The target was a chemotaxis signal transduction protein from Bacillota.

Target sequence: MKENNQLVVFGLNNQHYGLQIENVSEIIRIMEITRVPNTQYYCKGIINLRGAIVPVISLSLRLGLEENKLGRDSRIIVTETIKGKLGLIVDSVYSVTRYSNDEVEKSETMNGEDRFIKGILKEENDMILLLNLKEVMED

Starting sequence of the 64-residue minibinder: EPSKPESEMTPKELQEYYEENVQKAVDFVKRFGAGGDMEATKAFIRRIVAKQLLDWIAYELANQ

Predicted complex (target, then binder):
Amino acid sequence: MKENNQLVVFGLNNQHYGLQIENVSEIIRIMEITRVPNTQYYCKGIINLRGAIVPVISLSLRLGLEENKLGRDSRIIVTETIKGKLGLIVDSVYSVTRYSNDEVEKSETMNGEDRFIKGILKEENDMILLLNLKEVMED
Amino acid sequence: EPSKPESEMTPKELQEYYEENVQKAVDFVKRFGAGGDMEATKAFIRRIVAKQLLDWIAYELANQ
């Protein structure tokens, strides 16, 4: 399988994050989310995506950040993993950008303060935190 | 997404698809659960998934 060095760049609380494009199924506008009881506070519920059930979480809350009110720029990034699809609510989606692996600075601390970040991509005037989707999916 | 429109599924195919979607939601609660009554939660999930499935079938039939 060829490596695809592209990131979907999105925002949470004025910080730019990146998610590898092979993990993104689609990006949709906010739609009605049906609350499912007995789930963690960052779990928003489920949506009906063209006849299929997709669970949805607040990514900001999952990462331990403050949750903003949903705005016109808010999106659900539908991710695809071996455990199925998971929707991530984000404050905005900016772009798809290419990168090379040598531009990525790995976290210097093992299990640092933020297990959800696996690296940093520094571009000209931007710092993009690479999301560790595997850790987001873990309890 | 299903391999074909839900309105075109046989009763057996539809039941299997329904159970798949119920299991996805149950797995979500198991992974991200905060405790509580799992039987009540599963009953709620079954009701919601059934409603969503029926609503989608109605949408498909109205737009065929």

All structures and binding outcomes described here were predicted by computation, and none was checked by experiment.

## Trial 1: G36Y and I48V

Predicted binding strength for the G36Y/I48V variant seemed lower than for the starting design, which remained the parent sequence. Binder loop residue G36 had grazed target N38, while I48 in helix 2 lay against target T34 and I46. The variant could not be placed reliably, so the effects of a bulkier loop and a shorter helix side chain were unresolved.

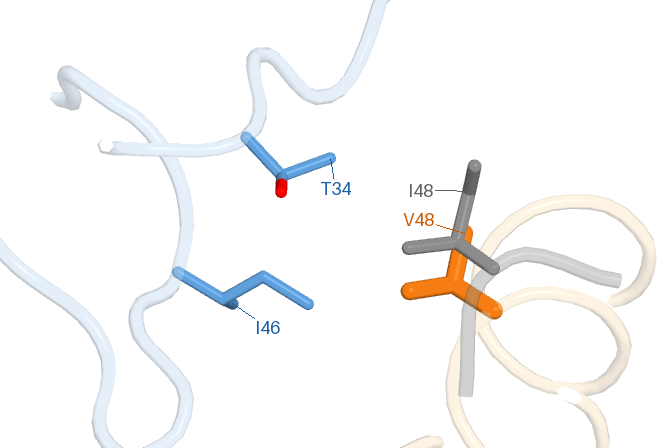
I48V beside target T34 and I46, with the old side chain gray, the new one orange and target residues blue. In every panel, a dashed line is a polar contact in that particular model; the discussion ignores those that don't recur across predictions.

## Trial 2: F32W and T41Y

The F32W/T41Y variant was expected to lose affinity for the target. Binder F32 had nestled against target Y42, C43 and M137, and binder T41 had hydrogen-bonded to target N38. The larger rings may have crowded either site, but no dependable binding geometry emerged.

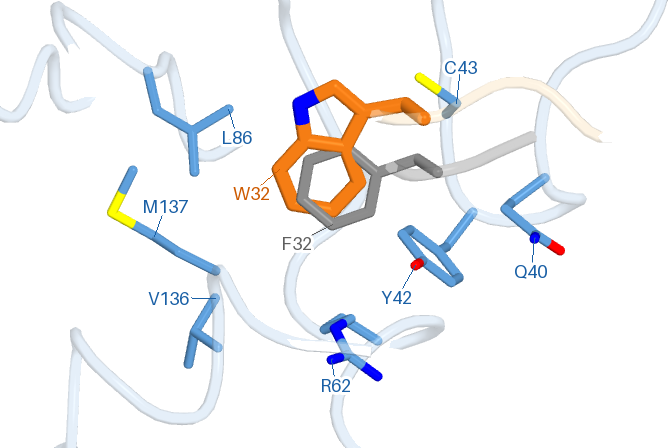
F32W among target Q40, Y42, C43 and M137.

## Trial 3: V29L

According to the prediction, V29L made the binder worse at holding the target. V29, in helix 1, had rested on target T39. Leucine is also hydrophobic but reaches farther, which suggested limited room here, although its placement was uncertain.

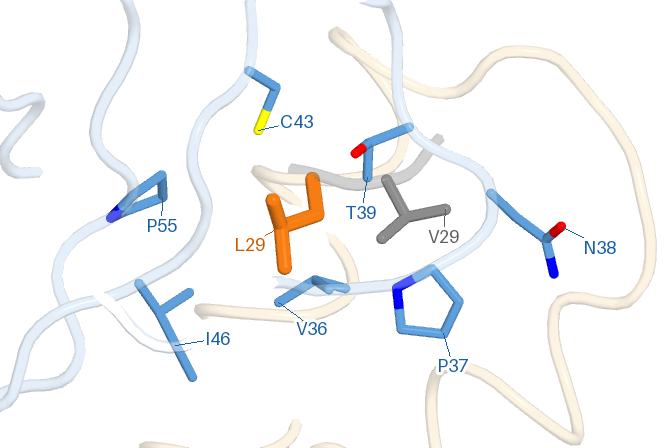
V29L near target V36, N38 and T39.

## Trial 4: Y17H and I48E

The modelled interface after Y17H and I48E was plausibly more stable, and both substitutions entered the parent sequence. In helix 1, H17 kept tyrosine's hydrogen bond to the backbone of target G51 but gave up its packing there, and binder N21 gained a bond to the same backbone. Binder E48 still leaned on target T34, though no longer on I46. Neither substitution could be credited alone.

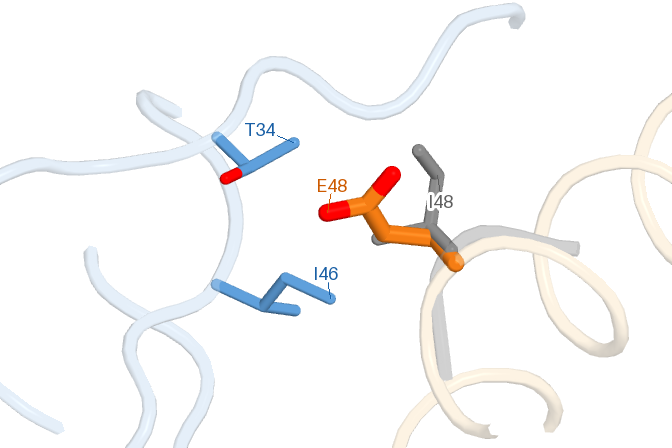
I48E beside target T34 and I46.

## Trial 5: P11K and W56K

The P11K/W56K variant's computed affinity probably rose above that of the parent sequence, and both substitutions were kept. Position 11, in helix 1, had no lasting target contact before or after. In helix 2, K56 only brushed target R50 and G51, where tryptophan had packed, while binder Q52 gained a hydrogen bond to target N48. These contacts did not clearly explain the gain.

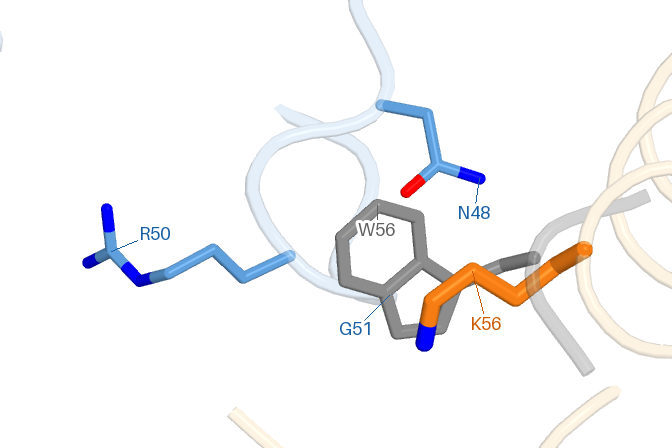
W56K near target N48, R50 and G51.

## Trial 6: Q52D

Q52D probably impaired predicted binding, and severely. From helix 2, Q52 had hydrogen-bonded to both target T34 and N48. Aspartate is shorter and negatively charged, and may have been unable to bridge them; the variant had no well-defined position on the target.

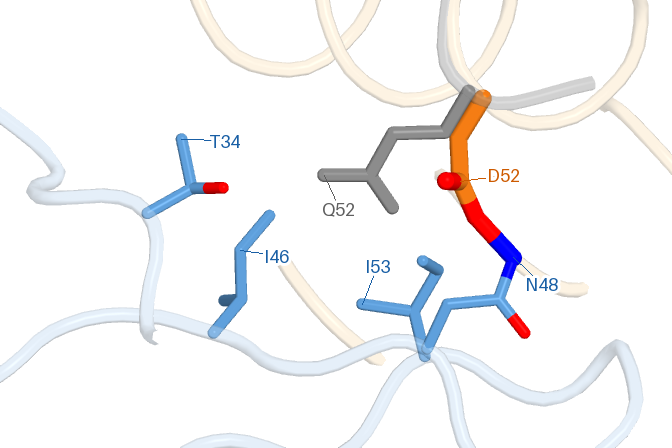
Q52D among target T34, I46, N48 and I53.

## Trial 7: N21I and K56T

Modelled binding strength for the N21I/K56T variant seemed far lower than for the parent sequence. Binder N21 had hydrogen-bonded to the backbone of target G51 and I53, which an isoleucine side chain cannot do, whereas binder K56 had hardly reached the target. Losing the amide was the likelier cause, though it was not tested alone and the variant's pose was unreliable.

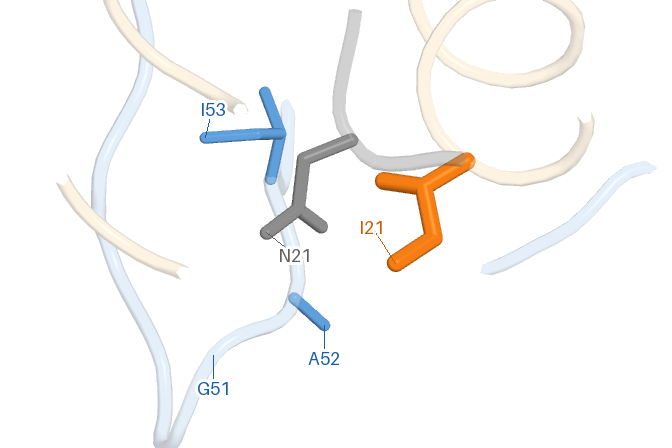
N21I beside target G51, A52 and I53.

## Trial 8: E1R and T41I

The E1R/T41I variant was predicted to lose much of its affinity. E1R reversed the charge that had formed a salt bridge with target R50, and T41I removed the hydroxyl bonded to target N38. Either loss could have mattered, and no trustworthy complex was obtained.

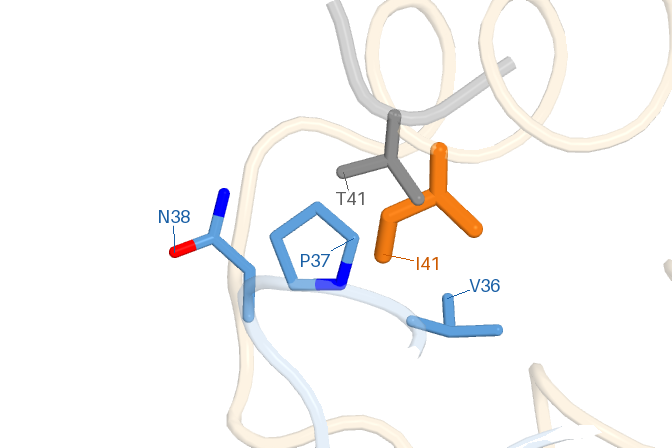
T41I near target V36, P37 and N38.

## Trial 9: E6Q

According to the prediction, E6Q made the binder far worse at holding the target. This loop residue only skimmed target G51 in either form. Binder E1 stopped packing against target R50 and binder F44 began touching target V36, small shifts that did not account for so large a drop.

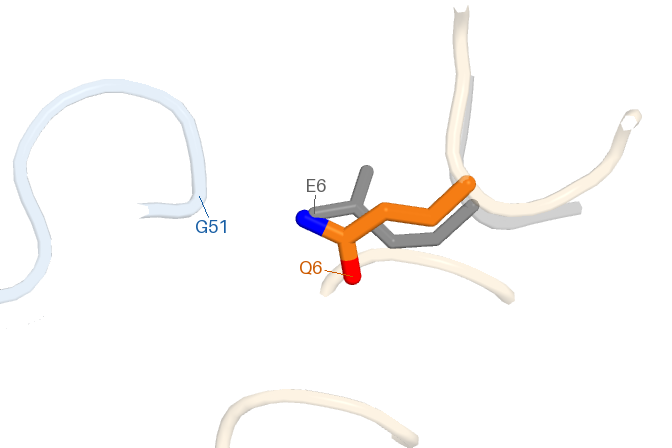
E6Q beside target G51.

## Trial 10: G33P and K56W

After G33P and K56W, the computed interface was plausibly more stable, and both were carried forward. Binder P33 kept the backbone hydrogen bond to target Q40, and its neighbours F32 and A34 gained packing against target Q40 and N38, respectively. The restored W56 again covered target R50 and G51, although binder Q52 lost a bond to target N48. Proline may have stiffened the loop, but its contribution was not isolated.

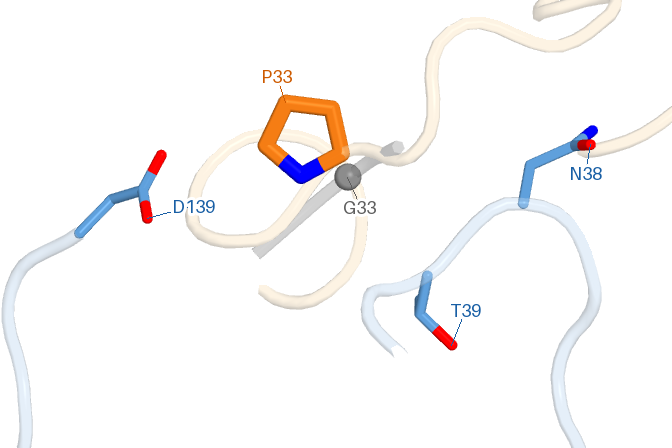
G33P near target N38, T39 and D139.

## Trial 11: F28P and A34Q

The F28P/A34Q variant's predicted affinity probably sank far below that of the parent sequence. Binder F28 had lain across target C43, G45, P55 and I57, and binder A34 had fitted against target N38 and T39. Proline removed the aromatic ring and may have distorted helix 1, while glutamine may have crowded the loop. The variant's own placement was uncertain.

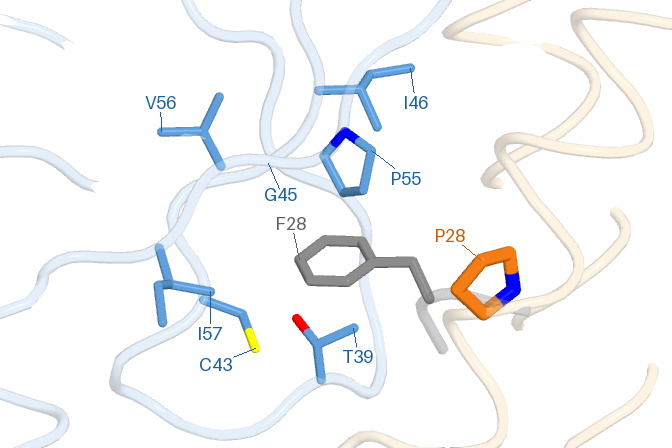
F28P, laid onto the parent sequence's pose, near target C43, G45, P55 and I57.

## Trial 12: E6L

E6L probably improved modelled binding, and it joined the parent sequence. Like glutamate, leucine made only glancing contact around target G51. Binder Q52 gained packing against target N48 and I53, while binder N21 lost its bond to target G51. The cause was unclear: E6Q had also removed the charge, with the opposite result.

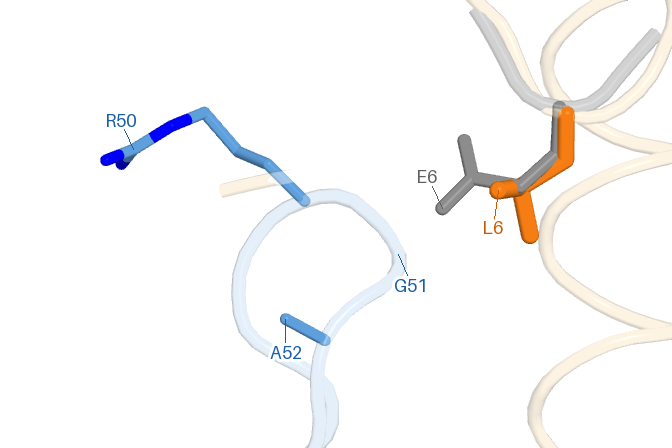
E6L near target R50, G51 and A52.

## Trial 13: Q52M

Computed binding strength for the Q52M variant seemed about level with the parent sequence, so Q52 stayed. Methionine gave up the hydrogen bond to target T34 but lay along target T34, I46, N48 and I53, and the backbone bond to N48 survived. Set beside Q52D, this suggested that a long, uncharged side chain mattered more than the amide itself.

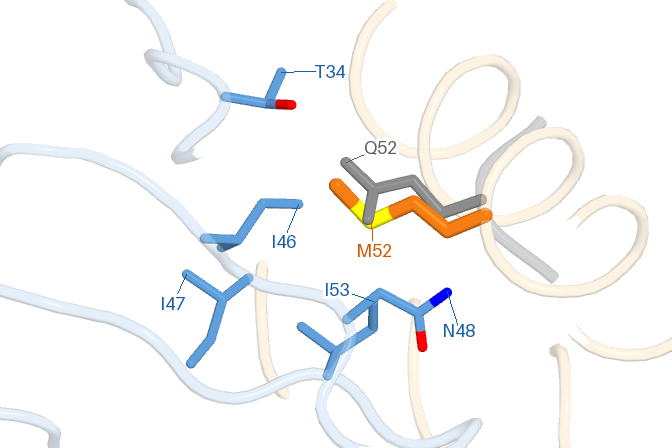
Q52M among target T34, I46, N48 and I53.

## Trial 14: G35Y

The G35Y variant was expected to lose affinity. The backbone of binder G35 had hydrogen-bonded to target N38, which tyrosine scarcely touched, and binder F32 lost its backbone bond to target Q40. Despite new contacts elsewhere, the loop apparently fitted less well without glycine's conformational freedom.

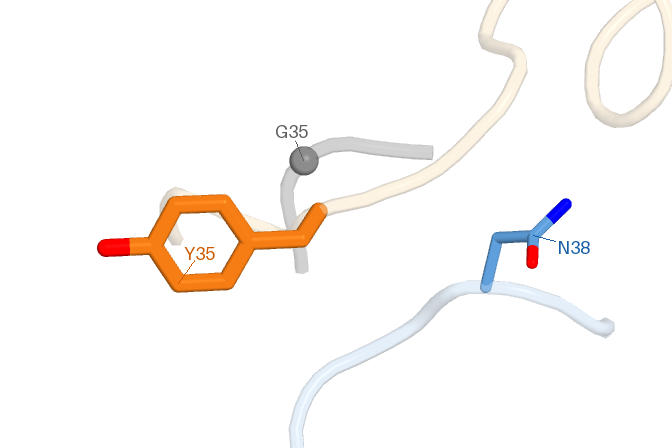
G35Y beside target N38.

## Trial 15: F44Y

According to the prediction, F44Y left the binder about as good at holding the target, and it was not adopted. The helix 2 ring still sat on target P37, and tyrosine added a hydrogen bond to the backbone of target R35. That bond may only have repaid the cost of taking the hydroxyl out of water.

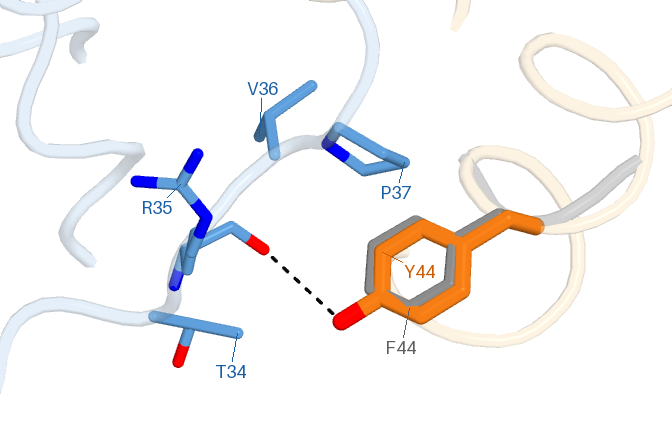
F44Y near target R35 and P37.

## Trial 16: V29E and A34Y

The predicted interface after V29E and A34Y was plausibly much less stable. Both original residues had packed against target N38 and T39, with binder A34 also bonding to N38 through its backbone. A charge and a large ring may each have suited this close fit poorly, but no reliable arrangement was found.

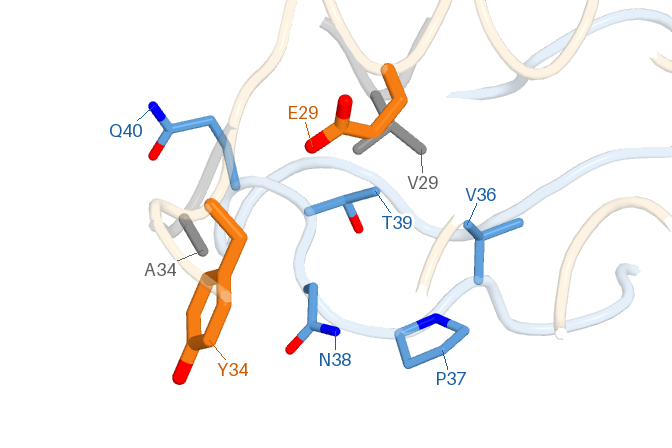
V29E and A34Y near target N38, T39 and Q40.

## Trial 17: V29M

The V29M variant's modelled affinity probably fell far below that of the parent sequence. Methionine touched target V36 and T39, but binder F32 and A34 lost their backbone bonds to target Q40 and N38. The longer side chain may have pushed the adjoining loop out of register, consistent with the result for leucine.

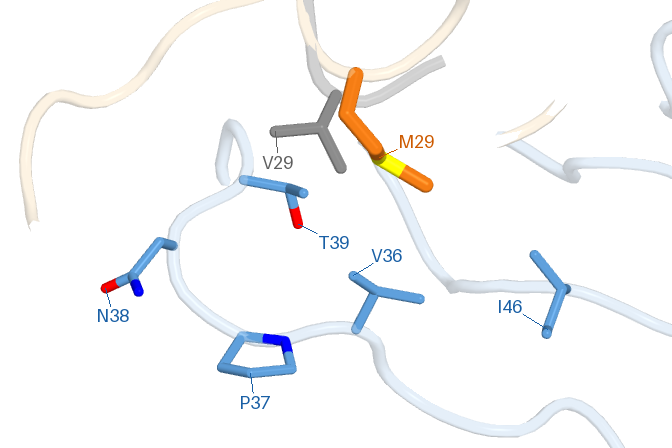
V29M among target V36, N38 and T39.

## Trial 18: F28E and V29M

Together, F28E and V29M probably impaired predicted binding greatly. Of phenylalanine's largely nonpolar patch, binder E28 retained only target P55, which M29 also touched. Binder G35 and G36 lost their backbone bonds to target N38. Because V29M alone had been very damaging, the cost of F28E could not be separated.

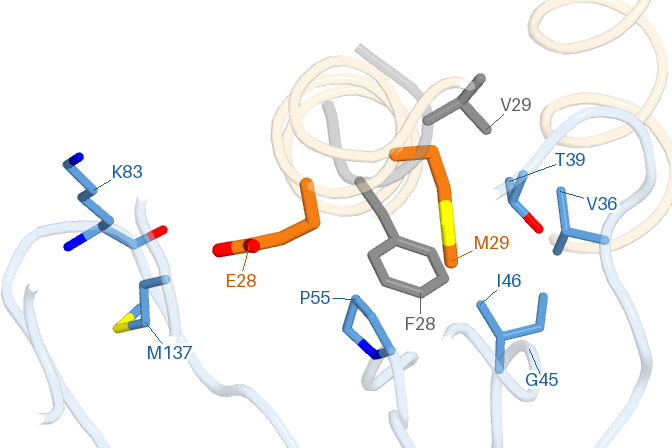
F28E and V29M near target V36, T39, G45 and P55.

## Trial 19: A34L

Predicted binding strength for the A34L variant seemed far lower than for the parent sequence. Leucine still met target N38 and T39, but its backbone bonds to N38 were gone, as was the bond from binder F32 to target Q40. Alanine's small size had probably let the two backbones approach closely.

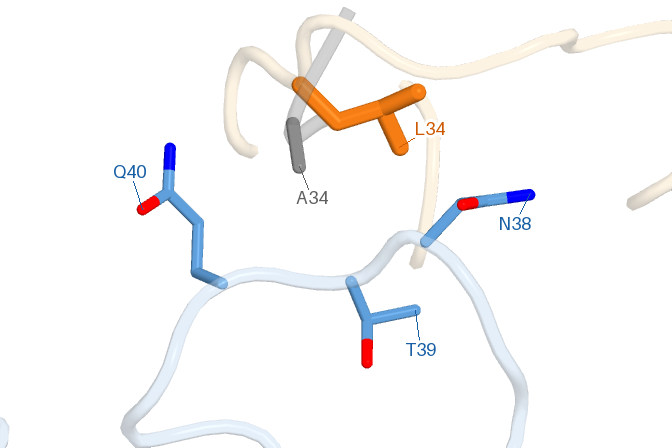
A34L beside target N38, T39 and Q40.

## The resulting design

The best design was the parent sequence established in trial 12, carrying E6L, P11K, Y17H, G33P and I48E. It was predicted to bind far better than the starting design, with a confidently modelled interface.

Final sequence: EPSKPLSEMTKKELQEHYEENVQKAVDFVKRFPAGGDMEATKAFIRREVAKQLLDWIAYELANQ

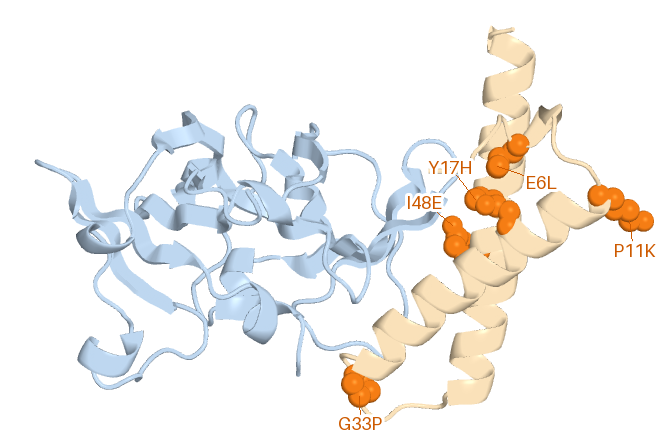
The final complex, with the target pale blue, the binder pale orange and side chains that differ from the start as orange spheres.

## What the target asked of a binder

The predictions favored a compact binder loop, from F32 to G36, whose backbone hydrogen-bonded to target N38 and Q40. This went with valine at binder position 29, alanine at 34 and glycine at 35, while proline was accommodated at 33. Larger residues at 29, 34 or 35 were the clearest thing to avoid.

Around that loop, the favored design set aromatic rings against the target: binder F28 on C43, P55 and I57, binder F32 on Y42 and M137, and phenylalanine or tyrosine at binder position 44 on P37. Its polar anchors were binder H17 and N21 on the target backbone at G51 and I53, binder T41 on target N38, and binder E1 on target R50, although these anchors were changed only in paired substitutions. Binder position 52 suited a long, neutral glutamine or methionine and fared badly with aspartate. At binder position 6, the predictions preferred leucine and strongly disfavored glutamine, for reasons the contacts did not reveal.